Q: The target is a TIGR04540 family protein from Clostridium: MNTYYKNQNDLGIALNFIIDNYWNNNITEKEMIEKINLIIQNNKEKILTKEGYLTVMVHKCGKKRLELISKILKEVT

The starting binder is a nanobody, numbered sequentially along its chain: DVQLQASGGGSVQAGGSLRLSCVASQNLFSFISMGWYRQVPGSQRERVALISVLGTKYAGSVEGRFTISRDNAKNSIYLQMNNLKPEDSAVYYCRARLLGDYWGQGTQVTVSS

The predicted pose of the binder on its target:
């Protein structure tokens, strides 16, 4: 798994993949959080701007993924 | 099954220092965030300090006096409390956040004038 992504679209795809693996029982909640934390840590500049945050959340997320990612990001921001 | 064990409370005179510790049963990178809260009888728990991959945050009443830190090798977070005041007296709890909340047992801090 890459931990750095050049653009928000690729970042959003990576986050969706991790969430889908969690929902499919391929990884645990702990493993999902670890992977998301690693991506957040290495891509802060793409997440911390309002437009970066919204782009990641909109392009590849369904309603349930959006709710989950938003909950996680609110706890770190 | 997350377990948190807090320690380091005690009695100290105003102006003194204490260091609280909280040991988690899993590595800290598996939490969304961790933090310290405190509660005085009759009130709700209030957040004192928070730590995550994005950094630290503090309640205004403790900023500049308290420092949250972590040691990933020991699965531990700490709260260094300097220049303690009687109003800092409370039961202190550590909290870890996954999608749900996990709380340690409280540790009493008593600051006498």
């Amino acid at each position: 798994m890459n931990t750095y992504y050049k653009n928000q679209n690729d970042l959003g795809i990576a986050l969706n993949f991790i969430i889908d693996n969690y929902w499919n029982n391929n990884i645990t909640e702990k493993e999902m959080i670890e992977k998301i934390n690693l991506i957040i840590q290495n891509n802060k500049e793409k997440i911390l701007t309002k437009e970066g945050y919204l782009t990641v959340m909109v392009h590849k997320c369904g309603k349930k993924r959006l709710e989950l990612i938003s909950k996680i990001l609110k706890e770190v921001t | 099954d997350v377990q948190l064990q807090a320690s380091g409370g005690g009695s100290v005179q105003a102006g003194g220092s204490l260091r609280l510790s909280c040991v988690a049963s899993q590595n800290l990178f598996s939490f969304i965030s961790m933090g310290w809260y405190r509660q005085v009888p009759g009130s709700q728990r209030e957040r004192v300090a928070l730590i995550s991959v994005l950094g630290t945050k503090y309640a205004g009443s403790v900023e500049g006096r308290f420092t949250i830190s972590r040691d990933n090798a020991k699965n531990s977070i700490y709260l260094q409390m300097n220049n303690l005041k009687p109003e800092d007296s409370a039961v202190y709890y550590c909290r870890a956040r996954l999608l749900g909340d996990y709380w340690g047992q409280g540790t009493q801090v008593t600051v006498s004038s």

Where do they meet?

A: On a mostly helical surface. CDR1 lies against target residues Lys30 to Leu38, CDR2 against Ile40, Lys44 and Val76, and CDR3 around Glu29, Leu68 and Glu75. Every structure and binding outcome here is computed, and none is measured.

Q: Binder Phe29 contacts target Glu34, Asn37 and Leu38, Arg95 grazes target Glu75, and Leu99 nestles among target Tyr22, Glu29, Met32, Leu68 and Ile72. Does Phe29Leu/Arg95Leu/Leu99Ser gain or lose affinity against the incumbent, the best design so far?

A: It loses much of its predicted affinity and has no reliable pose. Serine may be too small and polar for Leu99's pocket, but the swaps cannot be separated.

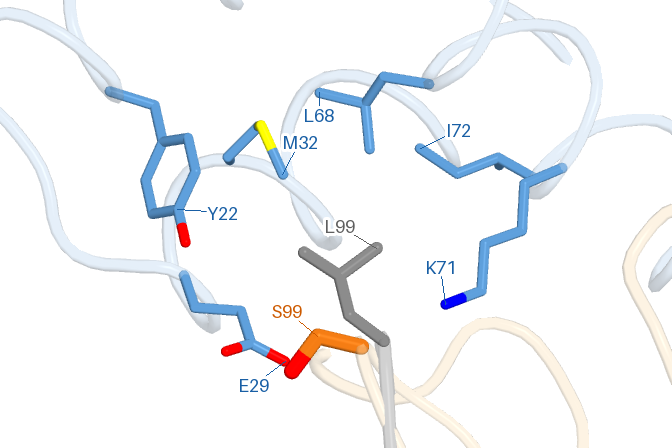
Leu99Ser overlaid on the incumbent's pose near target Tyr22, Met32 and Leu68, with the old side chain gray, the new orange and target residues blue. These views use one predicted model apiece and draw its polar contacts as dashes; the discussion ignores those that don't recur across predictions.

Q: Binder Asn27 brushes target Glu34, Phe29 lies beside target Leu38, and Leu54 meets target Ile40, Lys44 and Val76. Would Asn27Met/Phe29Met/Leu54Phe bind better or worse?

A: Far worse, apparently. The prediction settles on no clear placement, so no contacts explain why.

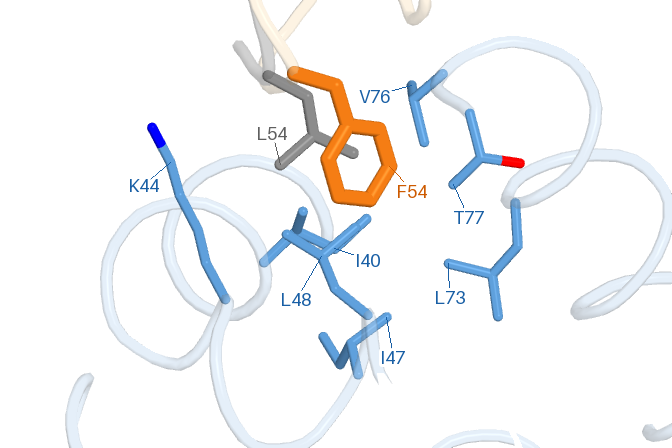
Leu54Phe overlaid on the incumbent's pose near target Ile40, Lys44 and Val76.

Q: Is binding impaired by Phe29Met alone, replacing the ring against target Glu34, Asn37 and Leu38?

A: Yes, predicted binding is impaired, and the pose is uncertain. A flexible chain may brace this loop less well than the ring.

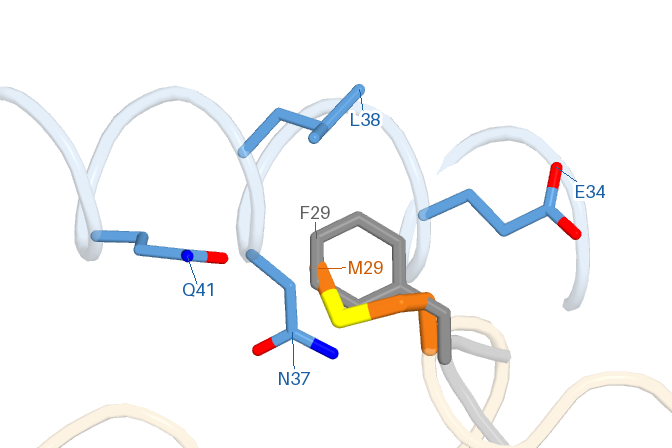
Phe29Met beside target Glu34, Asn37 and Leu38.

Q: Binder Asn27 and Phe29 both touch target Glu34, and Phe31's backbone hydrogen-bonds to target Asn37. Does Asn27Arg/Phe29Ser/Phe31Asn gain or lose affinity?

A: Predicted affinity falls steeply, with no dependable pose. Removing two aromatic rings plausibly unsettles CDR1.

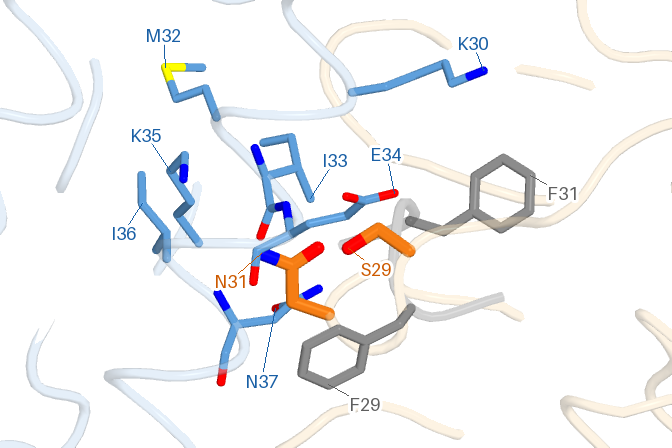
Phe29Ser and Phe31Asn overlaid on the incumbent's pose near target Ile33, Glu34 and Asn37.

Q: Binder Arg97 forms a salt bridge with target Glu75, close to target Lys71. Leu98 rests on target Glu29, and Phe29 on the helix around target Asn37. Better or worse after Phe29Met/Arg97Thr/Leu98Ser?

A: Better, as modelled, and this variant becomes the incumbent. Met29 contacts target Asn37 and Leu38, Thr97 touches Glu75, and Ser98 hydrogen-bonds to Glu29. Since Phe29Met alone hurts, the CDR3 pair apparently supplies the gain, perhaps by ending repulsion with Lys71 and giving Glu29 a polar partner.

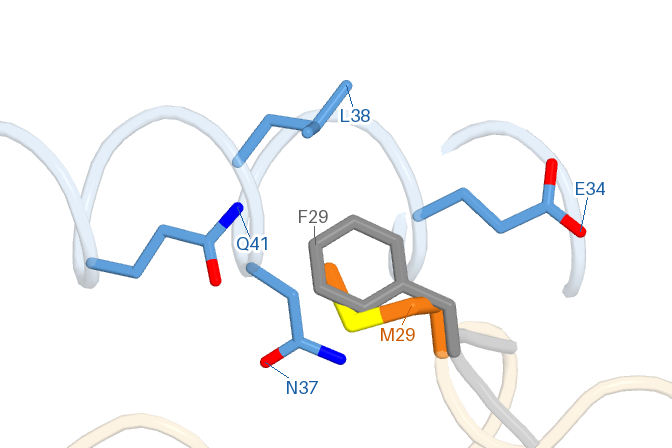
Phe29Met near target Glu34, Asn37, Leu38 and Gln41.

Q: Binder Phe31 bonds to target Asn37 through its backbone. Is binding impaired by Phe31Ser?

A: Yes, severely in the prediction, which finds no trustworthy pose. Serine has the same backbone, so the side chain probably helps shape the loop.

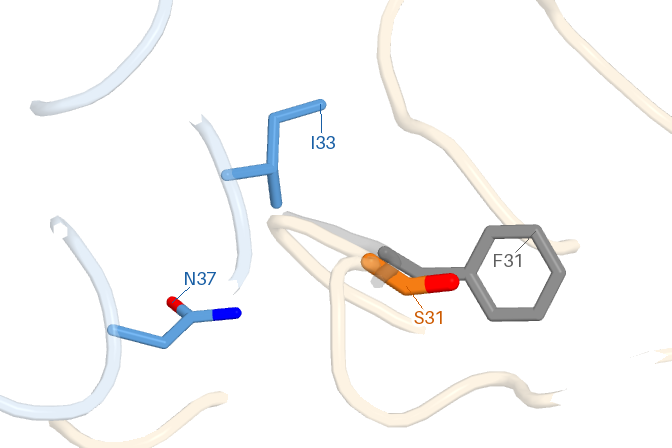
Phe31Ser overlaid on the incumbent's pose near target Ile33 and Asn37.

Q: Binder Asn27 skims target Glu34, Phe31 bonds to target Asn37, and Leu99 fills the pocket by target Tyr22. Does Asn27Gln/Phe31Trp/Leu99Met gain or lose affinity?

A: It loses predicted affinity. Gln27 grazes target Lys30, Trp31 keeps the backbone bond, and Met99 reaches target Ile72 but loses Tyr22. A poorer pocket fit or tryptophan's bulk could be responsible.

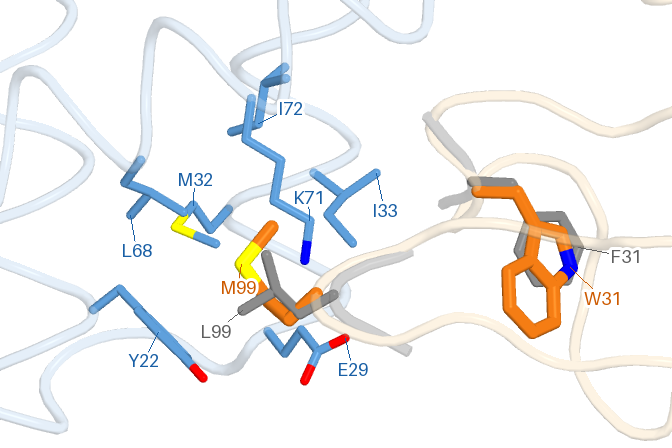
Leu99Met and Phe31Trp near target Tyr22, Met32, Ile33 and Ile72.

Q: Binder Asn27 hardly meets target Glu34, Val53 lies on target Asn37, Ile40 and Gln41, and Ser98 bonds to target Glu29. Would Asn27Gly/Val53Thr/Ser98Thr bind better or worse?

A: Neither; it should be similar, and the incumbent stays. Gly27 makes no lasting contact, Thr53 loses target Ile40, and Thr98 keeps its bond while adding target Ile33. Small effects may cancel.

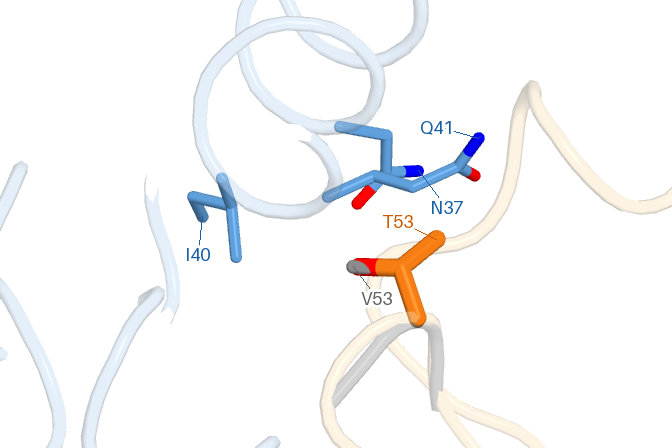
Val53Thr beside target Asn37, Ile40 and Gln41.

Q: Binder Leu99 sits against target Tyr22, Glu29, Met32 and Leu68. Is binding impaired by Leu99Asn?

A: Yes, predicted binding is greatly impaired. Asn99 makes backbone bonds to target Glu29 and Lys71 but loses Tyr22, Met32 and Leu68. Its size resembles leucine's, so the pocket likely needs nonpolar surface.

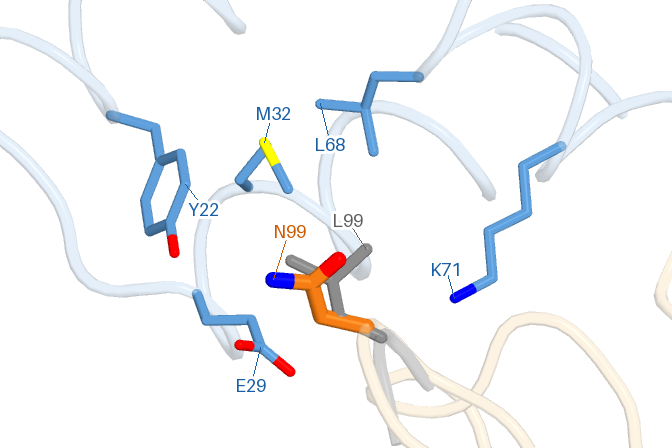
Leu99Asn near target Tyr22, Glu29, Met32 and Leu68.

Q: Binder Leu54 touches target Ile40, Lys44, Leu48 and Val76. Does Leu54Tyr gain or lose affinity?

A: It gains predicted affinity and is carried forward. Tyr54 keeps those neighbors, adds target Thr77 and makes a backbone bond to Lys44, while binder Ser52 gains a bond to Val76's backbone. A ring with a polar tip seems to suit this partly polar patch.

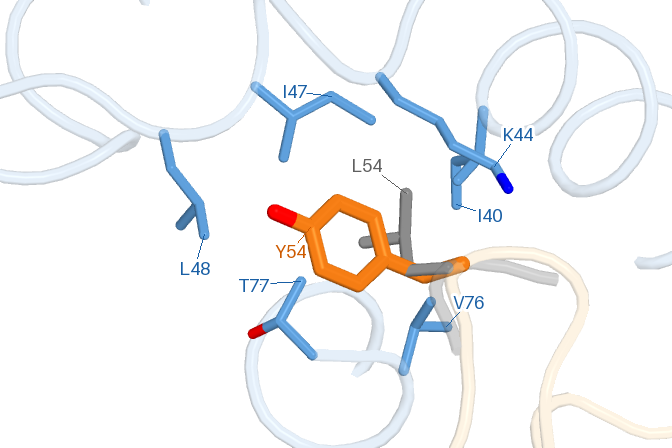
Leu54Tyr among target Ile40, Lys44, Leu48, Val76 and Thr77.

Q: Binder Tyr54 now spans that patch, from target Ile40 to Thr77. Better or worse after Tyr54Phe?

A: Worse, apparently. Phe54 shifts toward target Ile47 and Leu73. Binder Ser33 and Leu50 gain contacts, but bonds to target Lys44, Val76 and Thr77 disappear, as does binder Met29's contact with Leu38. The hydroxyl may keep the ring from sliding deeper and displacing the loop.

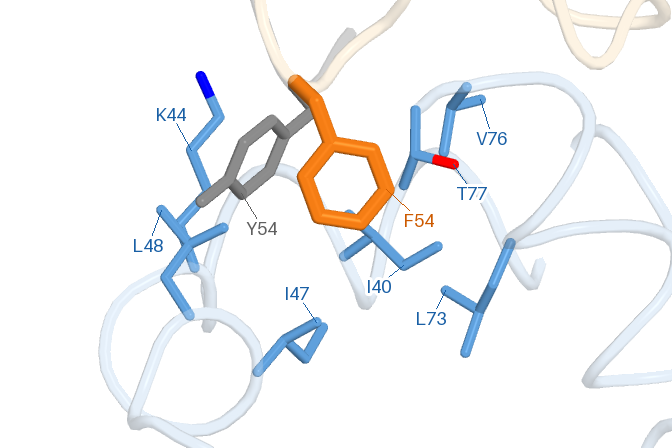
Tyr54Phe near target Ile40, Ile47, Leu73 and Val76.

Q: Binder Phe31 bonds to target Asn37, Ser52 to target Val76, and Thr97 to target Glu75. Is binding impaired by Phe31Leu/Ser52Thr/Thr97Ile?

A: Not at all; predicted binding is enhanced, making this the incumbent. Leu31 and Thr52 keep their bonds, Ile97 touches Glu75 without one, and binder Lys57 stops resting on target Thr77. The contacts do not explain the gain, and no single swap can claim it.

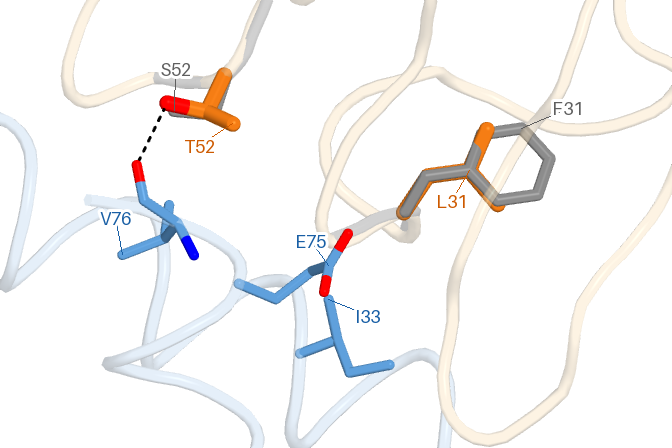
Ser52Thr and Phe31Leu near target Ile33, Glu75 and Val76.

Q: Binder Met29 leans on target Asn37 and Leu38, with backbone bonds to Glu34 and Asn37. Does Met29Ser gain or lose affinity?

A: It loses a great deal of predicted affinity. Ser29 bonds to target Glu34 and Asn37 but no longer reaches Leu38, and binder Ser33 loses its bond to target Glu75. Polar contacts seemingly cannot replace the nonpolar bulk.

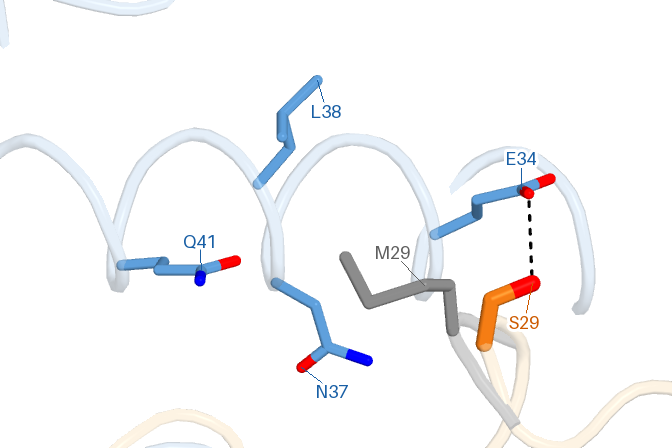
Met29Ser beside target Glu34, Asn37 and Leu38.

Q: Binder Thr52 bonds to target Val76, Val53 meets target Asn37 and Ile40, and Tyr54 covers target Ile40, Lys44, Val76 and Thr77. Would Thr52Ser/Val53Ile/Tyr54Gly bind better or worse?

A: Worse, by prediction. Ser52 loses the bond, Ile53 trades target Asn37 for Gln41 and Val76, Gly54 scarcely touches the target, and binder Ser30 leaves target Glu34. The missing ring is a plausible cause, though not isolated.

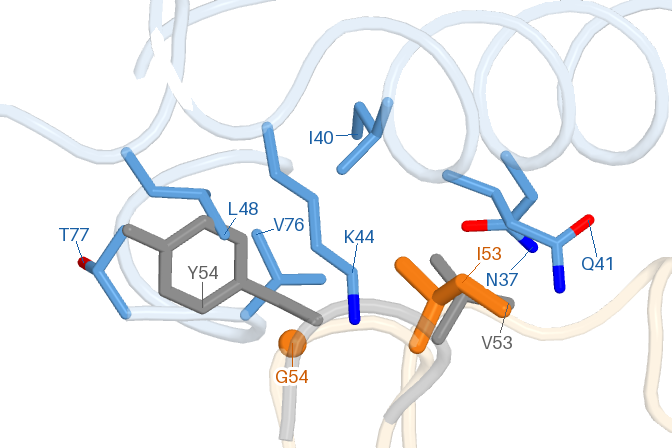
Val53Ile and Tyr54Gly near target Ile40, Lys44 and Val76.

Q: Binder Thr52 and Lys57 bond to the target backbone at Val76 and Thr77, and Val53 adjoins target Ile40. Is binding impaired by Thr52Gly/Val53Leu/Lys57Ser?

A: Yes, it is expected to suffer badly, and no convincing pose emerges. Losing both side chains that hold the target's tail may be the reason.

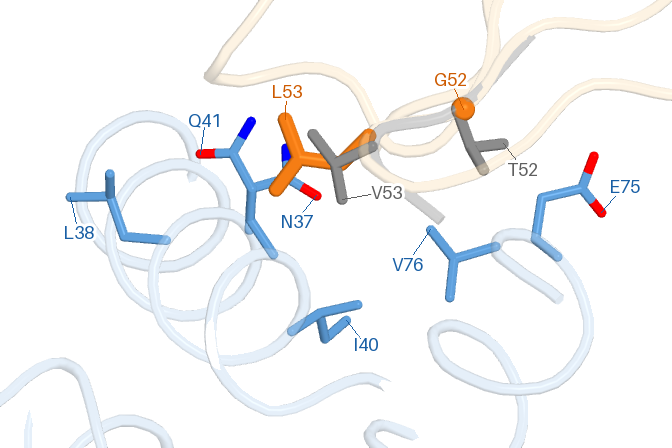
Val53Leu and Thr52Gly overlaid on the incumbent's pose near target Asn37, Ile40 and Val76.

Q: Binder Leu31 makes the backbone bond to target Asn37. Does Leu31Lys gain or lose affinity?

A: Predicted affinity drops sharply, and the placement is unreliable. As with serine, this suggests the loop needs a hydrophobic residue here.

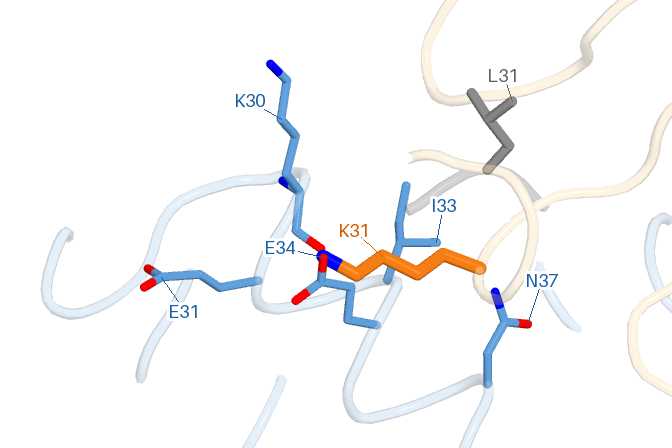
Leu31Lys overlaid on the incumbent's pose near target Ile33, Glu34 and Asn37.

Q: Binder Ser98 hydrogen-bonds to target Glu29. Better or worse after Ser98Ala?

A: Neither; it should bind similarly, so the incumbent remains. Ala98 only brushes target Glu29 and Ile33, and binder Leu99 loses target Leu68. The serine's bond appears dispensable.

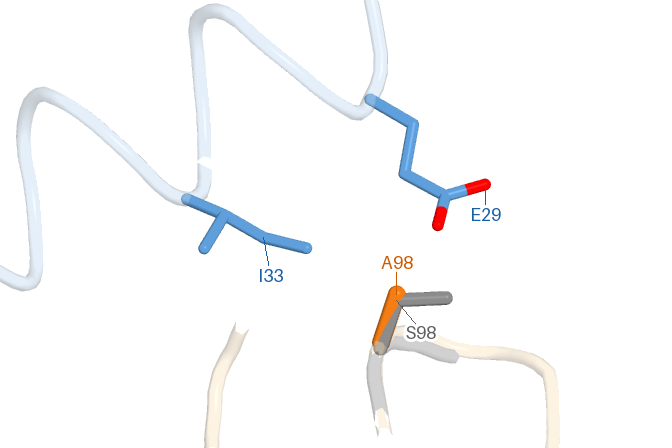
Ser98Ala beside target Glu29 and Ile33.

Q: Which design is best overall?

A: The one carrying Phe29Met/Phe31Leu/Ser52Thr/Leu54Tyr/Arg97Ile/Leu98Ser, predicted to bind far better than the start, with a confidently modelled interface: DVQLQASGGGSVQAGGSLRLSCVASQNLMSLISMGWYRQVPGSQRERVALITVYGTKYAGSVEGRFTISRDNAKNSIYLQMNNLKPEDSAVYYCRAISLGDYWGQGTQVTVSS

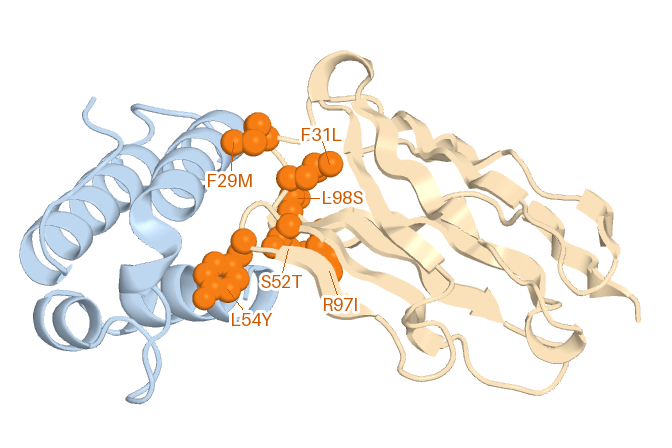
The final complex, with the target pale blue, the binder pale orange and changed side chains as orange spheres.

Q: What does this target want from a binder?

A: The predictions favor hydrophobic side chains at three binder positions: leucine at 99 against target Tyr22, Met32 and Leu68, a long one at 29 against target Leu38, and leucine or phenylalanine at 31, whose backbone bonds to target Asn37. At binder 54 they favor tyrosine over leucine or phenylalanine, with Thr52 and Lys57 holding the target's tail.

Less certainly, since these swaps come together, they favor an uncharged residue at binder 97, near target Lys71, and a small one at 98. They disfavor serine at binder 29, serine or lysine at 31, asparagine at 99, and stripping CDR2 of the side chains that meet target Val76 and Thr77.